# A minibinder for a Lactobacillales mobilization protein

The target is a mobilization protein from Lactobacillales.

Target sequence: MAHLKKNTRGAVPGLAVHFERKTDHHTNKEIDVSKTYLNQELLADGSDMLSRFNARLNDVYCMQRDDVKALATWIVTLPEELAEAPYEQQSAFFEETTNFLNERYGQENTVAAVMHYDETTPHLHYAFVPVVFDNKKSRYKVSAKEVLTRHDLQTFHDDLDQDLKRCCYNDQ

Starting binder: SSEAEKQARIASLKAELQPLIKLQIALRQGRRELAKSDEASDEALAEYDTARSASVKEFDRLPAELEKVLAQ

The predicted pose of the binder on its target:
Amino acid sequence: MAHLKKNTRGAVPGLAVHFERKTDHHTNKEIDVSKTYLNQELLADGSDMLSRFNARLNDVYCMQRDDVKALATWIVTLPEELAEAPYEQQSAFFEETTNFLNERYGQENTVAAVMHYDETTPHLHYAFVPVVFDNKKSRYKVSAKEVLTRHDLQTFHDDLDQDLKRCCYNDQ
Amino acid sequence: SSEAEKQARIASLKAELQPLIKLQIALRQGRRELAKSDEASDEALAEYDTARSASVKEFDRLPAELEKVLAQ
């Protein structure tokens, strides 16, 4: 199961704290801190979510209004058939999901891909800046509306399922 | 036996697990990149699979040990 959320610039620092577990106080009472060591960032560049977000926004056009949806997040939950699988197989599912999302939305737009195992069900937080090329202005711009269309959302689950059937389960 | 020794053991086990997680990710990524290249061969891909299997075996041992320590 996967859920999309759209976020303003103002929400990004709080999301980064949550994704990266940067505080001892968790508002989510269901966090099991004994499992937090299993969490892993999949982007291997030594940076953090907020730095990546600011860097991408500096490279593309984004309107300055506070209500612009400048960050999109997918939450992808571990499928039921993998619930009893070894950690390595569960991790491989999230890694291939990240590869799929990078191809779908552009790897240069990705600002976080964090696996969480310390809540009720393992899940992936995938965060990206929704960027599209503006043919009239000949520049890249932020537009959640133009990236996250009805067609994109309606085809998402089937496209992901097809990608996973080719890749994830055969590499174990 | 003391609480301090238990917490030190837990921290040590967690510290052993993190490099294994990162290694498994790196081996999967390396295998994916090799499979796309002109240099892919069954033998070269099998070297990644062997290294990944060894890392998975060691990883599977450590979480069981951690659960035993936490149950004490």

Every structure and every effect on binding that we discuss is computed, and none is measured.

## The target's acidic patch

We begin with I21T+R32H, which is predicted to weaken binding. In the starting binder's first helix, Ile21 rests against target Gln40 and Tyr87, while Arg32 forms a salt bridge with target Glu96 and touches Asn99. The variant gives up both nonpolar surface and positive charge, and its placement becomes uncertain. We cannot yet tell which loss matters.

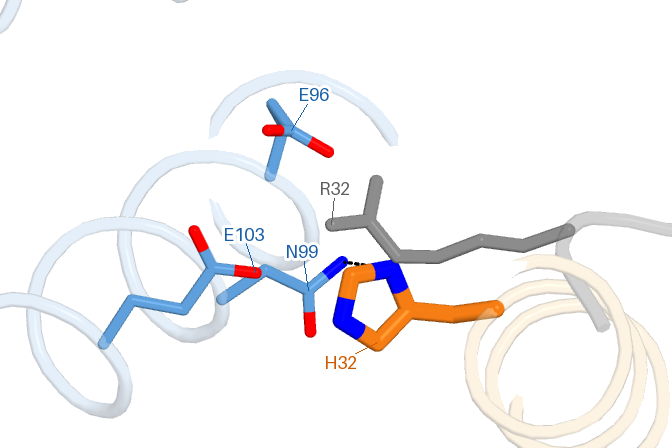
R32H near target Glu96, Asn99 and Glu103, with the old side chain gray, the new one orange and target residues blue. Here and below, any dashes link polar atoms that lie close in one sampled model; only those that persist from model to model count as bonds in the text.

With R32S+R52K, predicted affinity decreases, and no reliable complex emerges. Serine is too short and uncharged to reproduce the bridge to target Glu96. On the second helix, binder Arg52 pairs with target Glu88; lysine keeps the charge but lacks arginine's flat, branched tip. Either replacement could be responsible.

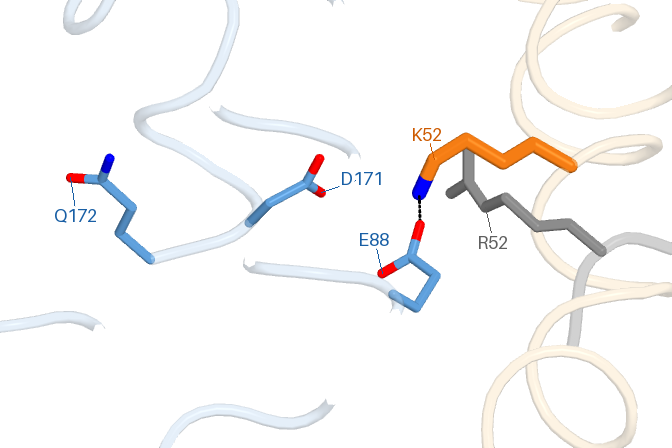
R52K near target Glu88, Asp171 and Gln172.

Now take R32H alone, which leaves predicted binding about the same. Histidine loses the bridge to target Glu96 but hydrogen-bonds to Asn99, and binder Gln18 gains a hydrogen bond to target Gln40. That bridge seems dispensable, which points to I21T as the likely trouble in the first variant. The starting design remains the running best.

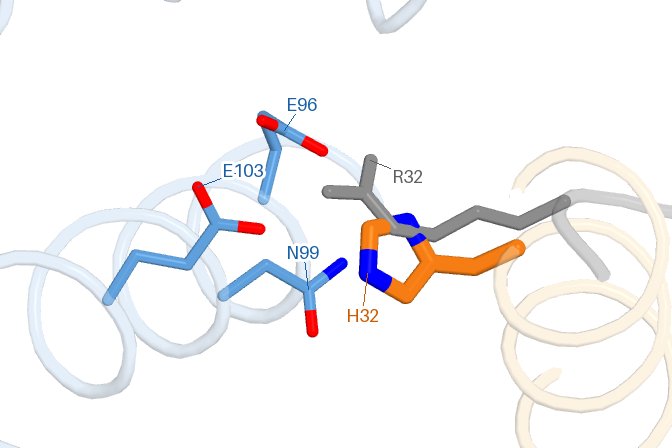
R32H beside target Glu96, Asn99 and Glu103.

R28Q+R52E is computed to be unfavorable. Binder Arg28 bridges to target Glu88 and Glu95, hydrogen-bonds to Ser91 and lies against Ala92. Glutamine removes that charge, while glutamate at binder position 52 would face the like charge of target Glu88. Both could help explain why the variant has no dependable placement.

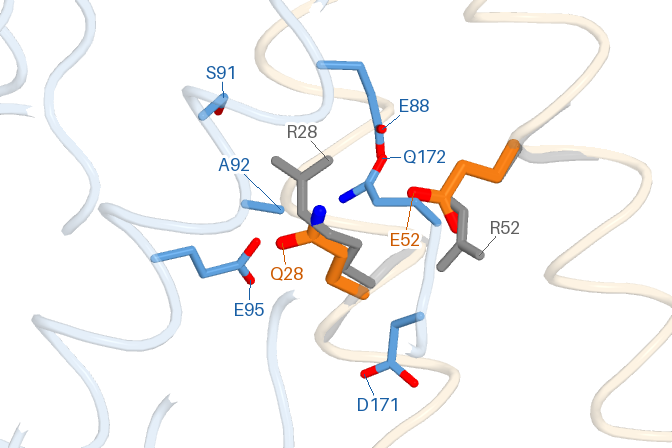
R28Q+R52E laid onto the earlier design's pose, near target Glu88, Ser91, Ala92 and Glu95.

R28E by itself is predicted to destabilize the complex. The binding arrangement is again unresolved, but the old contacts suggest a reason: a carboxylate between target Glu88 and Glu95 would turn attraction into repulsion.

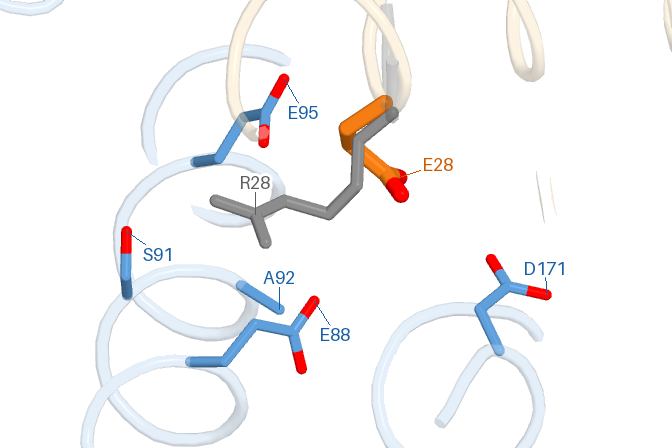
R28E laid onto the earlier design's pose, near target Glu88, Ser91, Ala92 and Glu95.

## Tyr37 and the target's glutamates

Moving toward the start of the first helix, K14R makes little difference to predicted affinity. Binder Lys14 lies against target Tyr37. Arginine preserves this contact and reaches target Ser34, hydrogen-bonding to its backbone. An added hydrogen bond need not pay, perhaps because water already satisfies such groups, and we keep lysine.

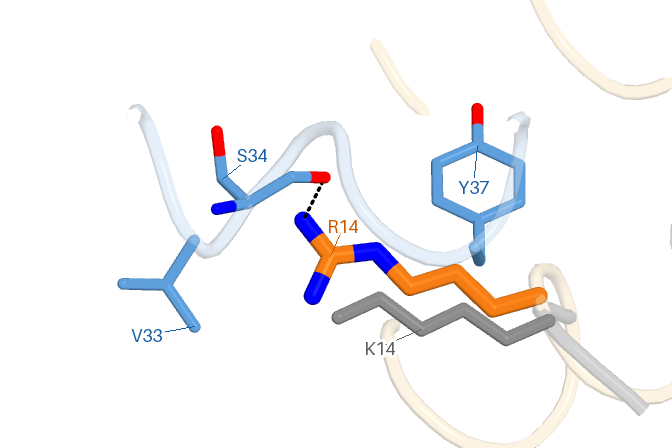
K14R beside target Val33, Ser34 and Tyr37.

The pair R28K+L66S is predicted to weaken binding, and the variant cannot be placed with confidence. Lysine retains a positive charge for target Glu88 and Glu95, though with a different shape. Serine removes the nonpolar side chain that binder Leu66 sets against target Tyr37. Keeping the charge is not enough here, but we cannot separate the replacements.

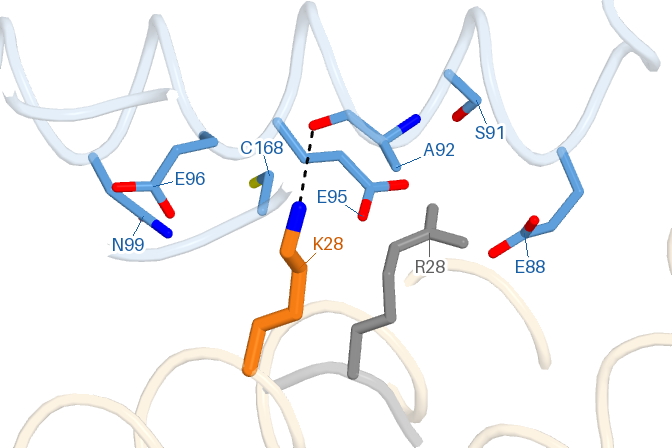
R28K among target Glu88, Ser91, Ala92 and Glu95.

For R31L+R52Y, the computed effect is roughly neutral. Binder position 31 has no lasting target contact with either side chain. Tyr52 only grazes target Glu88, binder Arg28 also loses its bridge to that glutamate, and binder Asp60 brings a like charge near it. Salt bridges to Glu88 thus appear optional. The running best is unchanged.

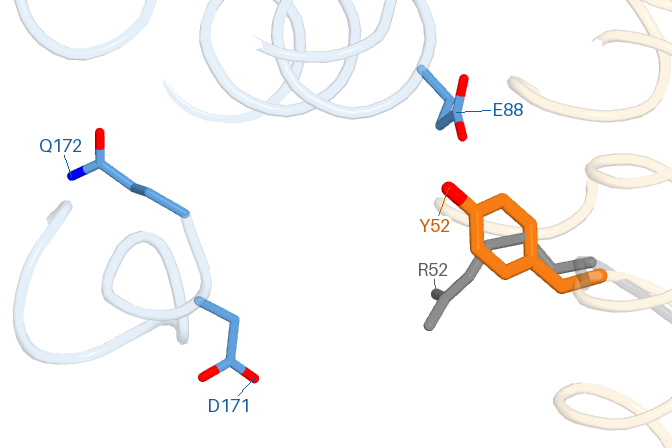
R52Y near target Glu88, Asp171 and Gln172.

Predicted affinity decreases with K14F+K22V+R28I+R52H. The binder lysines that touch target Tyr37 and skim Gln40 become hydrophobic, and both arginines facing target Glu88 are gone. With so much changed and no trustworthy structure, we cannot single out a cause.

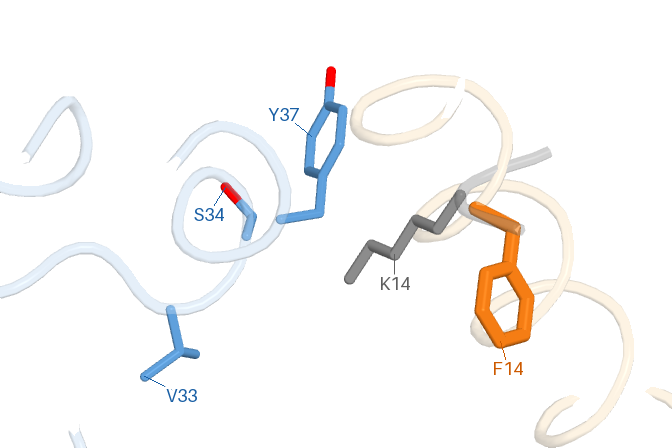
K14F laid onto the earlier design's pose, near target Val33, Ser34 and Tyr37.

R28L, on its own, is computed to be unfavorable, leaving the binder's position in doubt. Leucine cannot make arginine's polar contacts with target Glu88, Ser91 and Glu95. Its shorter, branched side chain may also fit too poorly over target Ala92 to compensate.

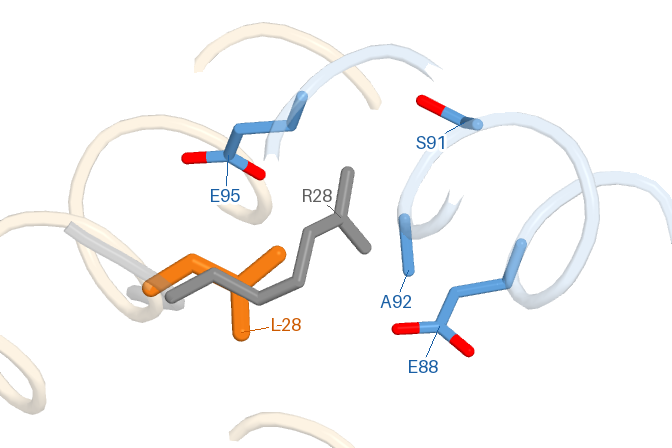
R28L laid onto the earlier design's pose, near target Glu88, Ser91, Ala92 and Glu95.

K14Q+Q24I is predicted to strengthen binding. Binder Gln14 stays against target Tyr37 and adds a hydrogen bond to the Ser34 backbone, while binder Gln18 now also leans on Tyr37. Ile24, like the glutamine before it, just brushes target Glu88. A snugger fit around the tyrosine is plausible, but Arg14 made a similar hydrogen bond without benefit, and Ile24 may contribute. Both replacements enter the running best.

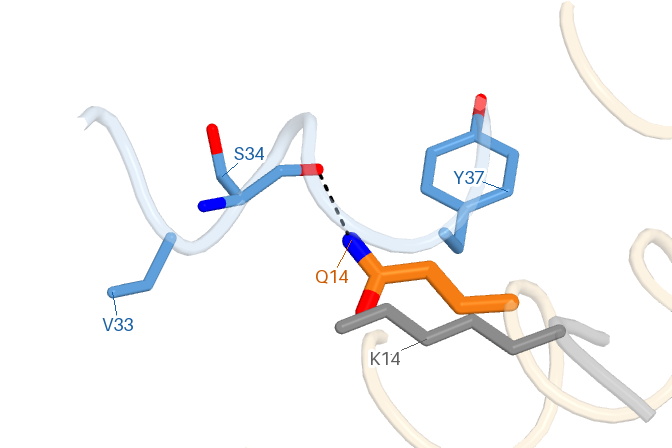
K14Q beside target Val33, Ser34 and Tyr37.

## The binder's second helix

With P63H+K68R, predicted affinity increases greatly. The contacts do little to explain this: binder His63 makes only a glancing contact with target Tyr37, and neither Pro63 nor either residue at position 68 steadily touches the target. Proline interrupts a helix's backbone hydrogen bonding, so removing it may steady the second helix, though this pair cannot establish that. We carry both forward.

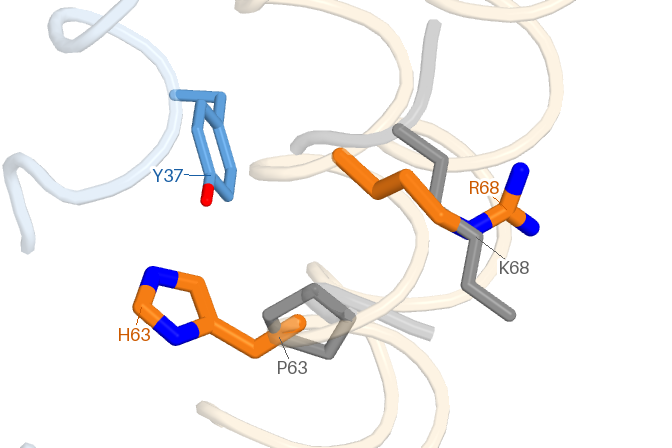
P63H+K68R, shown with target Tyr37.

Next comes S37T+E47R+V56A+L70Q, which is predicted to stabilize the complex. Binder positions 37, in the loop, and 47 stay clear of the target. Ala56 touches target Glu88 as valine did, Gln70 comes just within reach of target Ser34, and binder Phe59 gains contact with target Leu38. The smaller, helix-friendly alanine might let this helix settle closer, but the credit belongs to the whole set, which joins the running best.

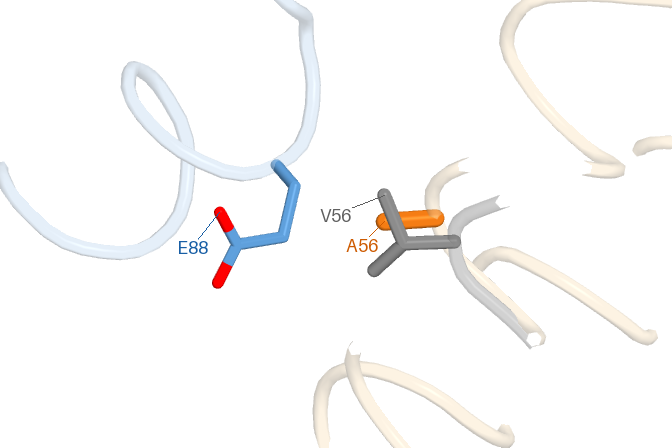
V56A beside target Glu88.

## From the Gln40 loop to Glu95

I25K+L66T is predicted to weaken binding sharply. Binder Ile25 covers target Gln40 and Leu42; lysine trades that packing for a hydrogen bond to the Leu42 backbone. Thr66 still touches target Tyr37, and binder Gln70 gains a hydrogen bond to the Ser34 backbone. But binder Gln14 loses its own bond to Ser34, Gln18 its packing against Tyr37, and Ile21 its contact with Leu38. The new polar contacts seem a poor exchange for close packing, and we keep neither replacement.

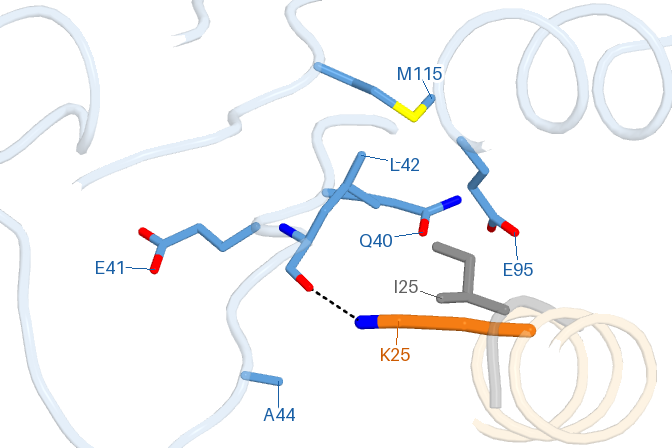
I25K near target Gln40, Glu41, Leu42 and Met115.

K22L+I25S+A56V+F59H is computed to be strongly unfavorable, with no convincing placement on the target. Binder Lys22 had been touching target Gln40, and valine returns opposite Glu88. Serine and histidine would reduce the nonpolar cover that binder Ile25 gives target Leu42 and that Phe59 gives Leu38 and Tyr87. That is a reasonable suspect, although no replacement is isolated.

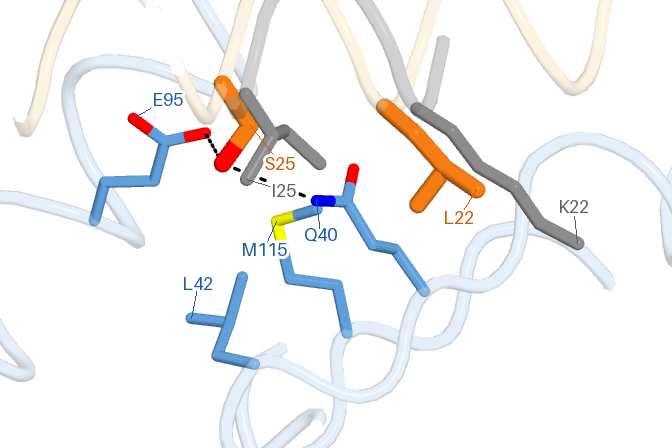
I25S and K22L near target Gln40, Leu42, Glu95 and Met115.

With I21M+D60N, predicted affinity decreases. Binder Met21 keeps isoleucine's contacts with target Leu38 and Tyr87 but loses Gln40. Asn60 skims target Pro86, where aspartate also skimmed Tyr87. Binder Gln14 and Gln29 lose hydrogen bonds to the backbones of target Ser34 and Leu42, and Phe59 leaves Leu38. This suggests a small shift across the interface, which either replacement could cause. The running best stands.

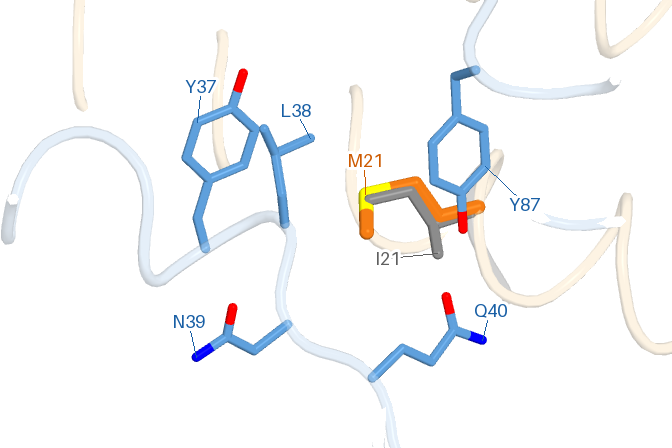
I21M among target Tyr37, Leu38, Gln40 and Tyr87.

R28M is predicted to strengthen binding. Methionine gives up arginine's bridges to target Glu88 and Glu95 and its hydrogen bond to the Glu88 backbone, and lies along Ser91, Ala92 and Glu95. Binder Arg32 now takes over the bridge to Glu95 and hydrogen-bonds to Asn99, while binder Gln29 also touches Glu95.

So position 28 need not be charged. A flexible, unbranched, nonpolar chain may suit this surface better than leucine, though leucine was tried in the starting design and the intervening replacements may matter. We keep methionine.

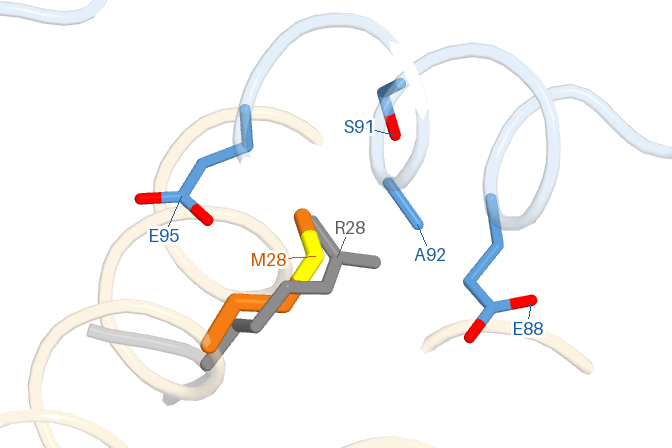
R28M beside target Glu88, Ser91, Ala92 and Glu95.

## What the target asks of a binder

The best design overall carries K14Q+Q24I+R28M+S37T+E47R+V56A+P63H+K68R+L70Q. Its interface is modelled with confidence, and it is predicted to bind much more strongly than the starting design.

Final binder: SSEAEKQARIASLQAELQPLIKLIIALMQGRRELAKTDEASDEALARYDTARSASAKEFDRLHAELERVQAQ

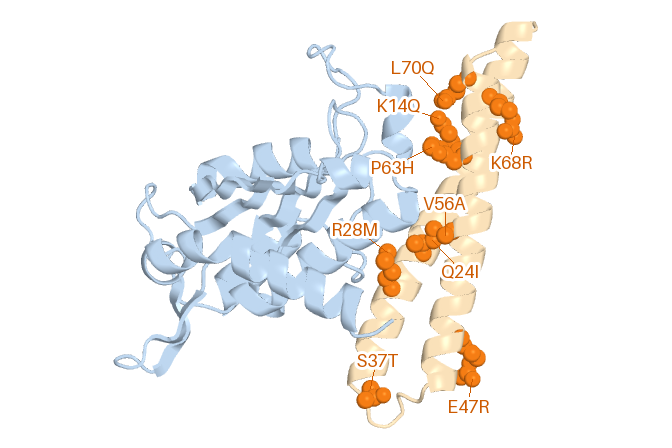
The final complex, with the target pale blue, the binder pale orange and side chains that differ from the start as orange spheres.

The predictions favor a nonpolar center, with binder Ile21, Ile25 and Phe59 covering target Leu38, Gln40, Leu42 and Tyr87. At one end, binder Leu17 and Leu66 lie against target Tyr37, joined by Gln14 and by Gln18, whose amide hydrogen-bonds to that tyrosine's backbone. Binder Lys22 and Gln29 add hydrogen bonds along the Gln40 loop.

At the acidic patch, the predictions favor methionine at binder position 28, spread over target Ser91, Ala92 and Glu95, with Arg32 nearby to pair with Glu95 and Glu96. Binder Ile24, Arg52 and Ala56 flank target Glu88, although the salt bridge there appears replaceable. They also favor a second helix carrying His63 and Arg68, for reasons the contacts leave open.

The predictions argue against glutamate or leucine at binder position 28, at least in the starting design. They also discourage polar side chains at positions 21, 25, 59 and 66, though that evidence comes only from combined replacements. Overall, they favor preserving close packing over adding a hydrogen bond at its expense.